# Refining an antibody Fv against a LuxR family regulator

The starting design is an antibody Fv that sits, mainly through its heavy-chain loops, on a largely helical patch of a LuxR family transcriptional regulator from Actinomycetes. All structures here are modeled, and the effects on binding are estimates that no experiment has tested.

Target, possibly one domain of the protein: MGPDARLDRLTDRESAVLALVAAGRSNPAIARELHVSLSAVEKHVNAIFQKLELQPGPDTHRRVAASVAYLRDRP

Starting design, numbered sequentially along each chain: VH: EVQLVQSGAEVKKPGESLKISCKGSGYNFALHRIGWVRQMPGKGLEWMGIIHPISSRIRYSPSFQGQVTISADKSITTAYLQWSSLKASDTAMYYCARTIDHSGFAYWGQGTLVTVSS VL: DIVMTQTPLSSPVTLGQPASISCRSSQSLLDTDGRNALSWLQQRPGQPPRLLIYDASKRFSGVPDRFSGSGAGTDFTLKISRVEAEDVGVYYCMQGREYPYTFGGGTKVEIK

A model of the two together, with the target as the first chain:
């Protein structure tokens, strides 16, 4: 499955969270901006990693990888 | 309150271009997807495509790929549907609709009737 | 493409009686987050569509509780417990599991 197809799996909220992550916003800042709890943001971030098939590991940073996937998909 | 307000009815001739609009208000426009739906006279609903304004990601139904262009301007909270060359078979009601977060369309514009005849 | 099949095509109903509409999909609508990506829309004569039910069973804000949705996977049902005059119109199911999103053919509910 290509990177574009993985981004299609995201809900509106997950896509919004990813856009803010890629803009350099922290999870608390995202929570305030979207008017949701910090734990809700953390759940969305984990769902994004899952849907983008980003595995934890010592040689990768999932938040950075997700941001790169988002930015490469921009027109 | 969430509102989607569409541009007014159009009467056009085959071969002419057209761009219709859908202005969103009462929510953060950039964060929610806007879809376009066609309803030909007396017929059901057909999904044409969708845009997520924050990323500018666009997906078209295969039936409409290459037939229309979907776009959005976040600075004026407006989505667009446009044709470069209208056909008589484009005569229909066109709706814009905003997703609820998932795939369901929670908020609908009032519709734009497009009539294409010689 | 996921094909959505609605039955019946037309449902004439006596006022105050129940109505039931079936929607079947050619593929499972269960998404990776555990939700069934199925919604029900109502279109009254001369009006734009209106969301009734999303995620197969969740009523949208402002929708009367006489409307209920059930089902999972490939088989879904919309029920109207007591049909009222304002319920006349065409009802559509829609899948949002994958692009292209697709609608059922519609079910016309009318008072007999």
């Amino acid at each position: 499955m290509g990177p574009d197809a993985r981004l299609d799996r995201l809900t509106d909220r997950e896509s919004a969270v990813l856009a803010l992550v890629a803009a350099g916003r922290s999870n608390p800042a995202i929570a305030r901006e979207l008017h949701v709890s910090l734990s809700a943001v953390e759940k969305h971030v984990n769902a994004i990693f899952q849907k983008l098939e980003l595995q934890p590991g010592p040689d990768t940073h999932r938040r950075v990888a997700a941001s790169v996937a988002y930015l490469r998909d921009r027109p | 309150e969430v509102q989607l307000v569409q541009s007014g009815a159009e009467v056009k001739k085959p071969g002419e271009s057209l761009k219709i609009s859908c202005k969103g208000s009462g929510y953060n426009f950039a964060l929610h997807r806007i879809g376009w739906v066609r309803q030909m006279p007396g017929k059901g609903l057909e999904w044409m495509g969708i845009i997520h304004p924050i990323s500018s990601r666009i997906r078209y139904s295969p039936s409409f790929q290459g037939q229309v262009t979907i776009s959005a301007d976040k600075s004026i909270t407006t989505a667009y549907l446009q044709w470069s060359s209208l056909k008589a078979s484009d005569t229909a009601m066109y709706y814009c609709a905003r997703t609820i977060d998932h795939s369901g369309f929670a908020y609908w514009g009032q519709g734009t009737l497009v009539t294409v005849s010689s | 493409d996921i094909v959505m099949t609605q039955t019946p095509l037309s449902s004439p109903v006596t006022l105050g009686q129940p109505a039931s509409i079936s929607c079947r999909s050619s593929q499972s609508l269960l998404d990776t987050d555990g939700r069934n990506a199925l919604s029900w829309l109502q279109q009254r004569p001369g009006q734009p569509p209106r969301l009734l039910i999303y995620d197969a069973s969740k009523r949208f804000s402002g929708v009367p509780d006489r409307f209920s949705g059930s089902g999972a996977g490939t088989d879904f049902t919309l029920k109207i417990s007591r049909v009222e005059a304002e319920d006349v119109g065409v009802y559509y199911c829609m899948q949002g599991r994958e692009y292209p999103y697709t609608f059922g053919g519609g079910t016309k509910v009318e008072i007999k």

Heavy-chain Arg33, His52, Thr99 and Asp101 converge on target Asp12. Nearby, heavy-chain Arg57 and Arg59 meet the acidic pair of target Asp8 and Asp73.

## Step 1: Heavy-chain isoleucine 54 to aspartate, aspartate 101 to isoleucine, histidine 102 to glycine; light-chain threonine 32 to phenylalanine

Together these mutations are predicted to weaken binding greatly. Heavy-chain Asp101 normally hydrogen-bonds to the backbone of target Asp12 and Arg13. Isoleucine's side chain cannot hydrogen-bond, but the variant has no reliable placement, so the cause stays open.

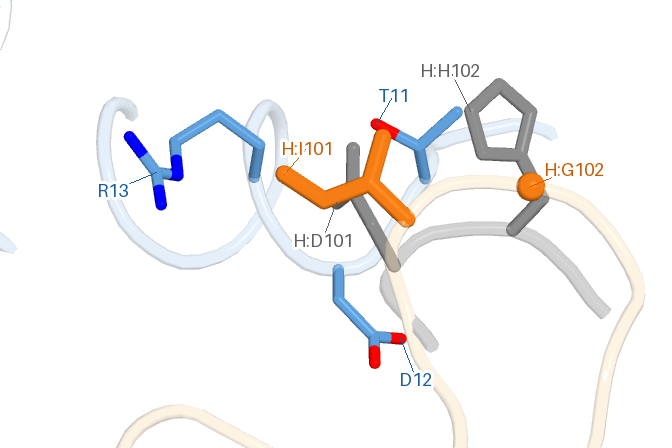
Heavy-chain aspartate 101 to isoleucine and histidine 102 to glycine, overlaid on the earlier pose, with old side chains gray, new ones orange, and target Thr11, Asp12 and Arg13 blue. These views use one predicted model apiece and draw its polar contacts as dashes; the discussion ignores those that don't recur across predictions.

## Step 2: Heavy-chain leucine 31 to aspartate, histidine 102 to tyrosine

Predicted binding falls sharply, and no convincing pose emerges. Aspartate puts a charge where heavy-chain Leu31 rests against target Leu34, while tyrosine adds bulk near target Thr11. Either could be responsible.

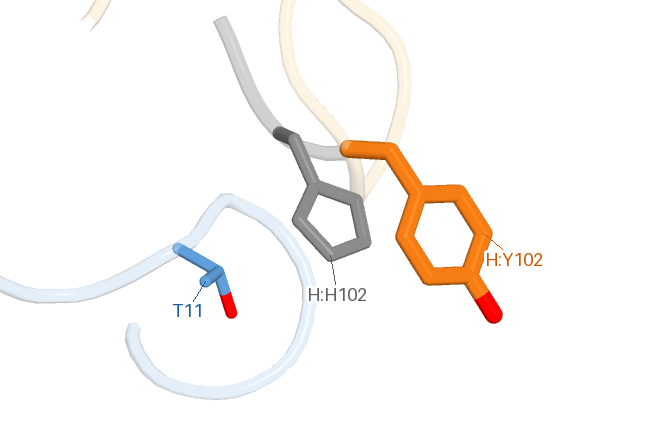
Heavy-chain histidine 102 to tyrosine, overlaid on the earlier pose beside target Thr11.

## Step 3: Heavy-chain threonine 99 to glutamine

This mutation alone is predicted to weaken binding severely. Threonine hydrogen-bonds to target Asp12, and with glutamine the complex has no dependable pose. The longer side chain probably fits poorly here.

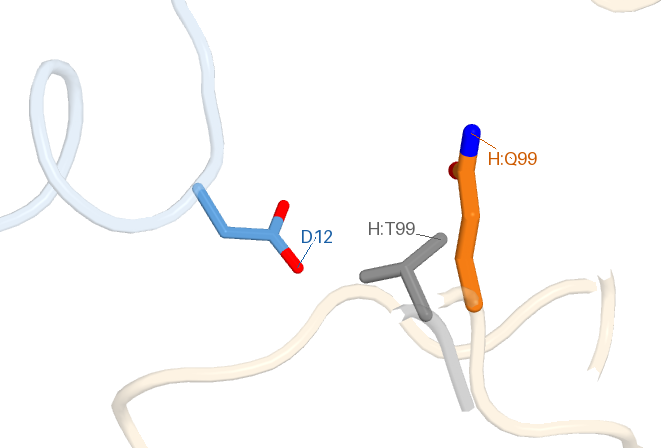
Heavy-chain threonine 99 to glutamine, with target Asp12.

## Step 4: Heavy-chain leucine 31 to aspartate, histidine 52 to asparagine, threonine 99 to serine, aspartate 101 to valine

Much weaker binding is predicted. Three partners of target Asp12 change at once, plausibly disrupting their network, though the pose is too uncertain to tell.

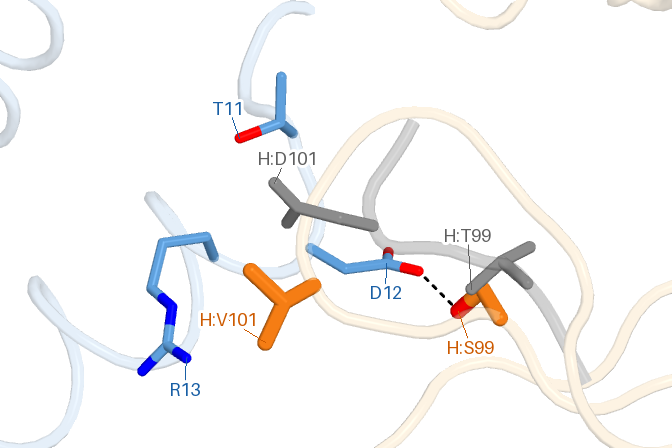
Heavy-chain aspartate 101 to valine and threonine 99 to serine, with target Thr11, Asp12 and Arg13.

## Step 5: Heavy-chain leucine 31 to tryptophan

Predicted binding is essentially unchanged, so leucine stays. Tryptophan keeps the contact with target Leu34 and also reaches target Arg13 and Val36, but the broader packing brings no evident benefit.

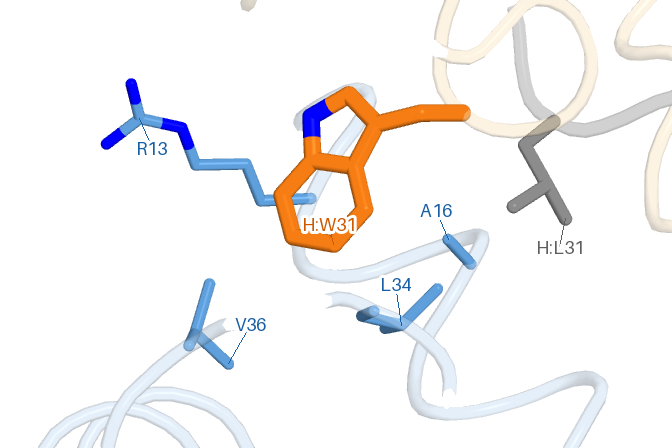
Heavy-chain leucine 31 to tryptophan, with target Arg13, Ala16, Leu34 and Val36.

## Step 6: Heavy-chain histidine 52 to tyrosine, proline 53 to leucine, isoleucine 54 to aspartate, aspartate 101 to proline

The combination is predicted to weaken binding substantially, leaving no credible pose. Removing one proline and adding another may reshape two loops that hold target Asp12.

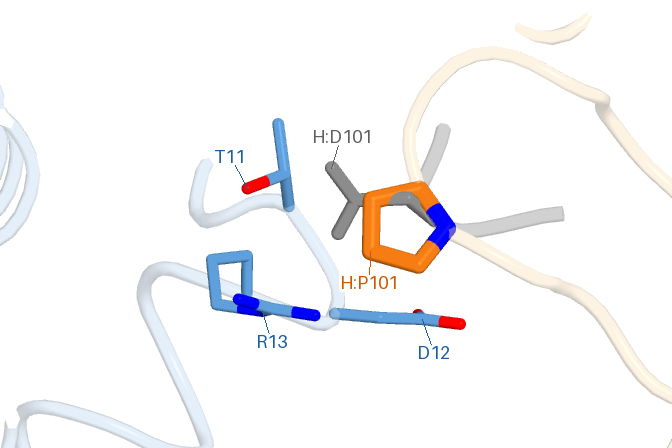
Heavy-chain aspartate 101 to proline, overlaid on the earlier pose beside target Thr11, Asp12 and Arg13.

## Step 7: Light-chain threonine 32 to serine

Serine is predicted to strengthen binding, making this the best design so far. Threonine has no persistent contact, whereas serine grazes target Arg9 and Lys51. Heavy-chain Leu31 also gains packing against target Arg13, and heavy-chain Ser55 a backbone hydrogen bond to target Tyr70. Losing a methyl group may let the Fv settle differently.

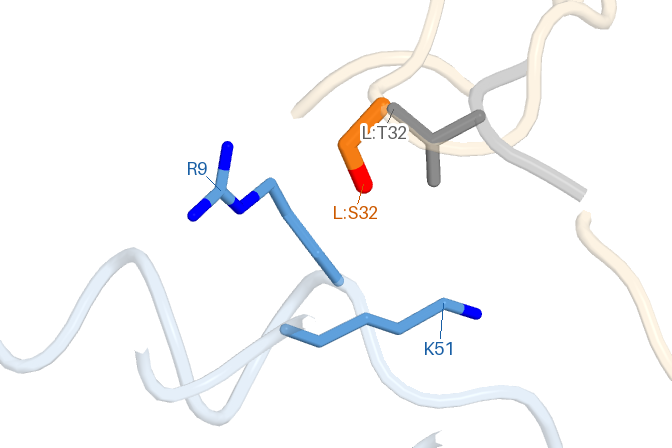
Light-chain threonine 32 to serine, with target Arg9 and Lys51.

## Step 8: Heavy-chain histidine 52 to asparagine, threonine 99 to serine, aspartate 101 to valine, histidine 102 to leucine

Here predicted binding drops steeply, and the Fv cannot be placed reliably. In the best design so far, heavy-chain His52, Thr99 and Asp101 all hydrogen-bond to target Asp12, and the last also pairs with target Arg13. The replacements probably disturb this polar cluster.

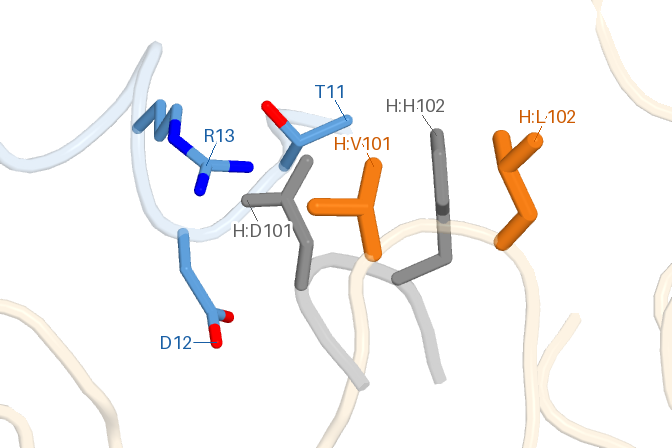
Heavy-chain aspartate 101 to valine and histidine 102 to leucine, overlaid on the earlier pose beside target Thr11, Asp12 and Arg13.

## Step 9: Heavy-chain isoleucine 54 to leucine, serine 55 to valine, isoleucine 100 to leucine; light-chain glutamate 98 to glutamine

Stronger binding is predicted, and all four mutations carry forward. Heavy-chain Leu54 stays against target Ala16 while exchanging target Leu20 for Ala19. Heavy-chain Val55 packs against target Tyr70 in place of the hydrogen bond. The other two positions lack consistent contacts, so a better nonpolar fit is plausible, although no mutation is isolated.

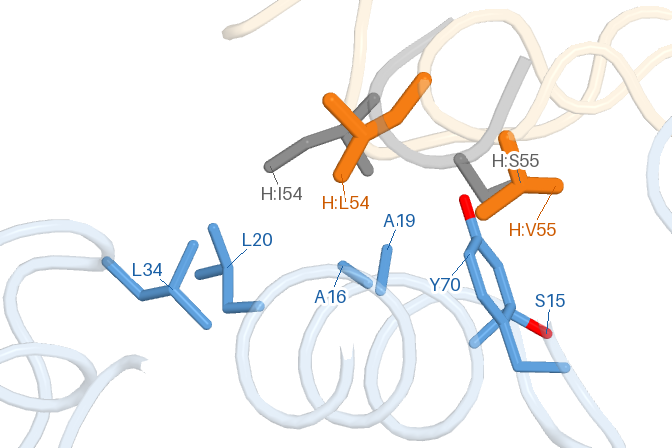
Heavy-chain isoleucine 54 to leucine and serine 55 to valine, with target Ser15, Ala16, Ala19, Leu20, Leu34 and Tyr70.

## Step 10: Light-chain arginine 35 to lysine, alanine 37 to leucine

This pair is predicted to strengthen binding and is kept. Light-chain position 35 makes no lasting contact either way, and light-chain Leu37 only brushes target Arg9. The benefit may be indirect: heavy-chain His102 gains hydrogen bonds to the backbone of target Asp8 and Arg9, while heavy-chain Asp101 gives up some bonding to the target backbone.

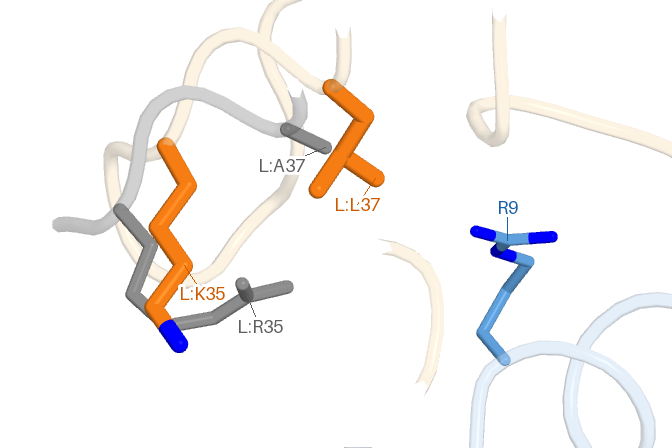
Light-chain arginine 35 to lysine and alanine 37 to leucine, with target Arg9.

## Step 11: Heavy-chain leucine 31 to tyrosine; light-chain leucine 37 to phenylalanine

The two aromatics are predicted to weaken binding. Tyrosine adds contact with target Ala16, and phenylalanine still skims target Arg9. However, heavy-chain Arg33 and His52 lose hydrogen bonds to target Asp12, suggesting that added bulk unsettles the center.

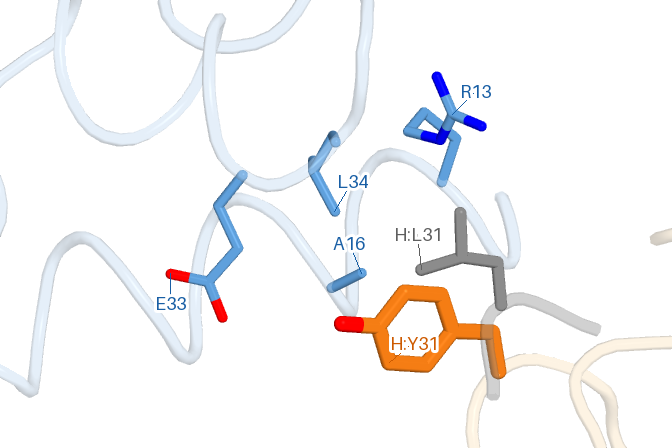
Heavy-chain leucine 31 to tyrosine, with target Arg13, Ala16, Glu33 and Leu34.

## Step 12: Heavy-chain arginine 59 to methionine; light-chain glycine 96 to threonine

A large loss of binding is predicted. Neutral methionine cannot keep arginine's salt bridges to target Asp8 and Asp73. Light-chain position 96 loses its backbone hydrogen bond to target Arg9, and light-chain Asp33 its salt bridge to target Lys51. Both mutations could contribute.

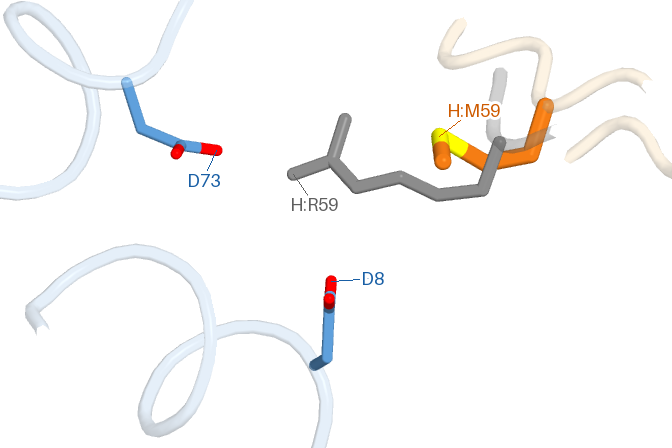
Heavy-chain arginine 59 to methionine, with target Asp8 and Asp73.

## Step 13: Light-chain leucine 37 to valine

Valine is predicted to weaken binding, so leucine remains. Both make only glancing contact with target Arg9, which does not explain the difference.

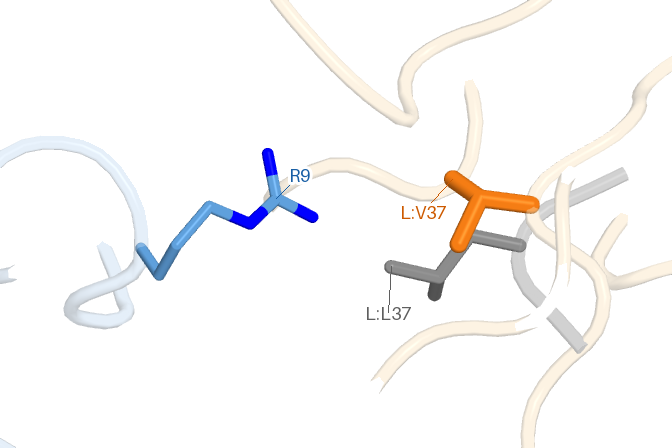
Light-chain leucine 37 to valine, with target Arg9.

## Step 14: Heavy-chain leucine 31 to aspartate, leucine 54 to aspartate, aspartate 101 to alanine; light-chain leucine 37 to lysine

Predicted binding is far weaker, with no trustworthy pose. Charges replace three leucines, including those against target Leu34 and Ala16, where shedding water would probably be costly. Alanine also removes a polar side chain beside target Asp12.

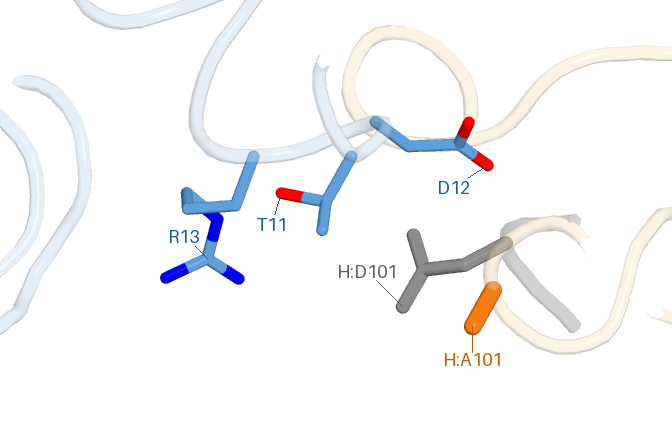
Heavy-chain aspartate 101 to alanine, overlaid on the earlier pose beside target Thr11, Asp12 and Arg13.

## Step 15: Heavy-chain threonine 99 to tyrosine

The prediction is for weaker binding. The hydrogen bond to target Asp12 gives way to a faint contact, and neighboring interactions rearrange. As with glutamine, this suggests that a short side chain positions its polar group better.

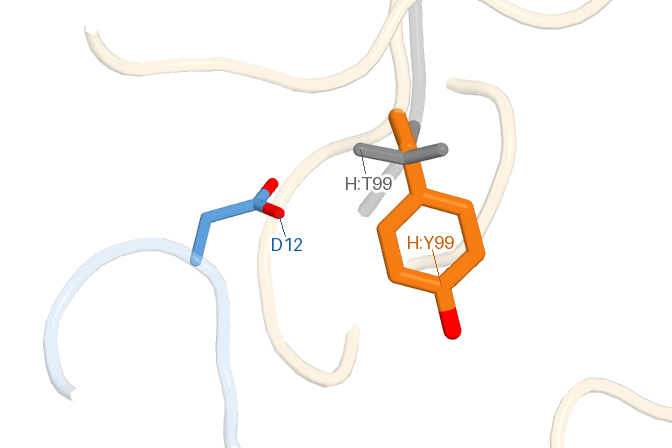
Heavy-chain threonine 99 to tyrosine, with target Asp12.

## Step 16: Heavy-chain arginine 33 to tyrosine

Predicted binding holds about level, and arginine is retained. Tyrosine loses the salt bridge to target Asp12 but preserves the packing and backbone hydrogen bond. The charge may be dispensable, or a new salt bridge from heavy-chain Arg57 to target Asp8 may compensate.

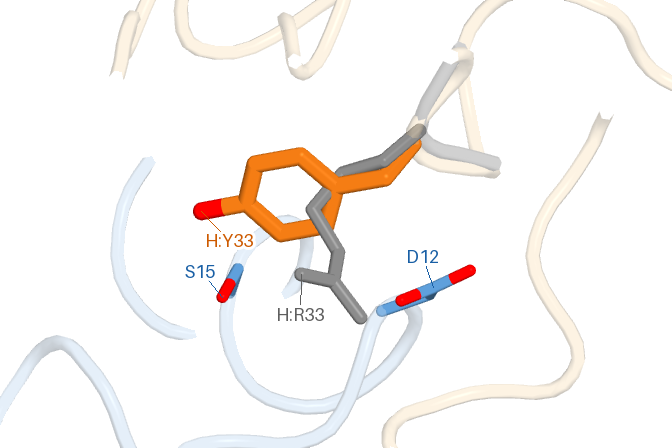
Heavy-chain arginine 33 to tyrosine, with target Asp12 and Ser15.

## Step 17: Heavy-chain arginine 33 to lysine; light-chain arginine 97 to aspartate

These mutations are predicted to weaken binding greatly. Lysine preserves the contacts with target Asp12. Aspartate removes a like-charge pairing with target Arg9 but loses the backbone hydrogen bond to it. That makes the light-chain mutation the likelier cause, though it is not tested alone.

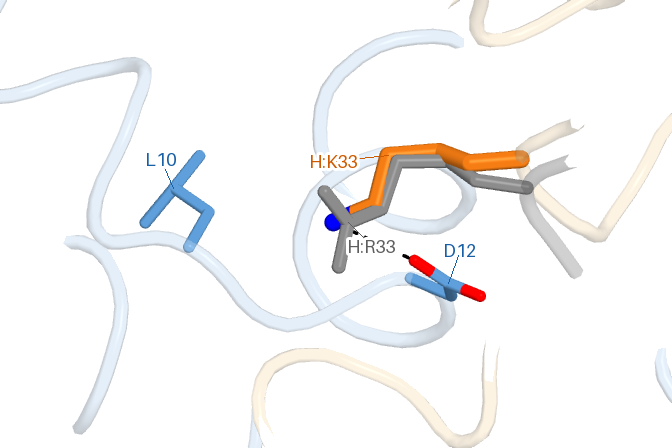
Heavy-chain arginine 33 to lysine, with target Leu10 and Asp12.

## Step 18: Heavy-chain aspartate 101 to isoleucine, histidine 102 to glycine; light-chain leucine 37 to lysine, glutamine 98 to glutamate

Binding is predicted to suffer badly, and the pose becomes uncertain. Glycine removes the ring through which heavy-chain His102 hydrogen-bonds to the backbone of target Asp8, Arg9 and Leu10, one plausible cause among four changes.

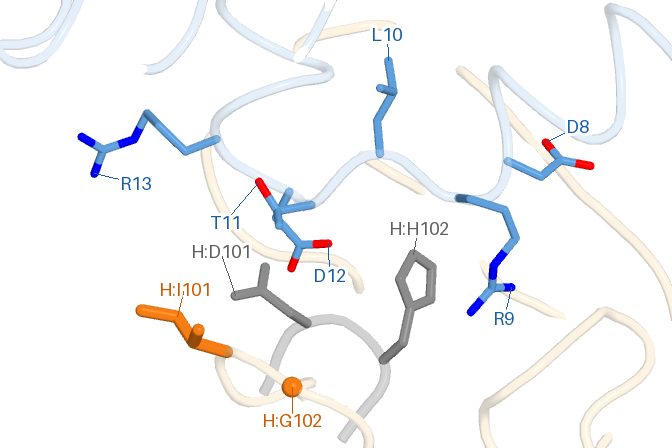
Heavy-chain histidine 102 to glycine and aspartate 101 to isoleucine, overlaid on the earlier pose beside target Asp8 through Arg13.

## The final design and what the target wants

The best design overall comes from step 10 and carries the mutations of steps 7, 9 and 10. It is predicted to bind far more strongly than the start, with moderate confidence in the modeled interface.

Final design: VH: EVQLVQSGAEVKKPGESLKISCKGSGYNFALHRIGWVRQMPGKGLEWMGIIHPLVSRIRYSPSFQGQVTISADKSITTAYLQWSSLKASDTAMYYCARTLDHSGFAYWGQGTLVTVSS VL: DIVMTQTPLSSPVTLGQPASISCRSSQSLLDSDGKNLLSWLQQRPGQPPRLLIYDASKRFSGVPDRFSGSGAGTDFTLKISRVEAEDVGVYYCMQGRQYPYTFGGGTKVEIK

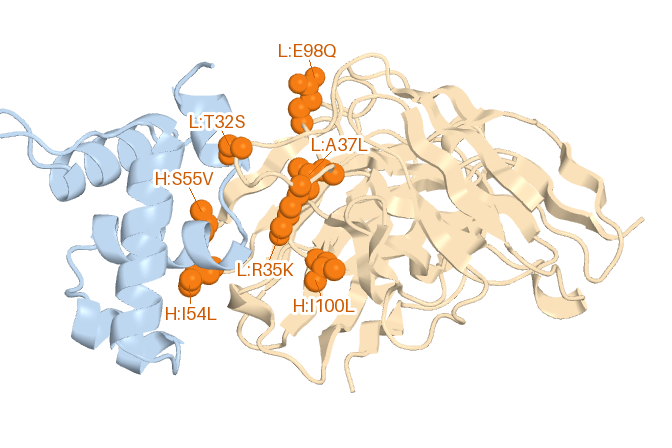
The final complex, with the target pale blue, the binder pale orange and side chains that differ from the start as orange spheres.

The predictions favor a polar center around target Asp12: a short hydrogen-bonding threonine at heavy-chain 99, supported by heavy-chain His52 and Asp101, with His102 holding the adjacent target backbone. Heavy-chain 33 accepts arginine or tyrosine. Despite the nearby like charge, every variant replacing heavy-chain Asp101 fares much worse, though always alongside other mutations.

Around that center, the favored design offers heavy-chain Arg57 and Arg59 to the acidic target Asp8 and Asp73, and nonpolar heavy-chain residues 31, 54 and 55 to target Leu34, Ala16 and Tyr70. The light chain does best with small Ser32, with Leu37, and with the backbones of Gly96 and Arg97 bonded to target Arg9.

The predictions argue against enlarging heavy-chain 99 and, less directly, against charging the nonpolar positions or replacing several partners of target Asp12 together.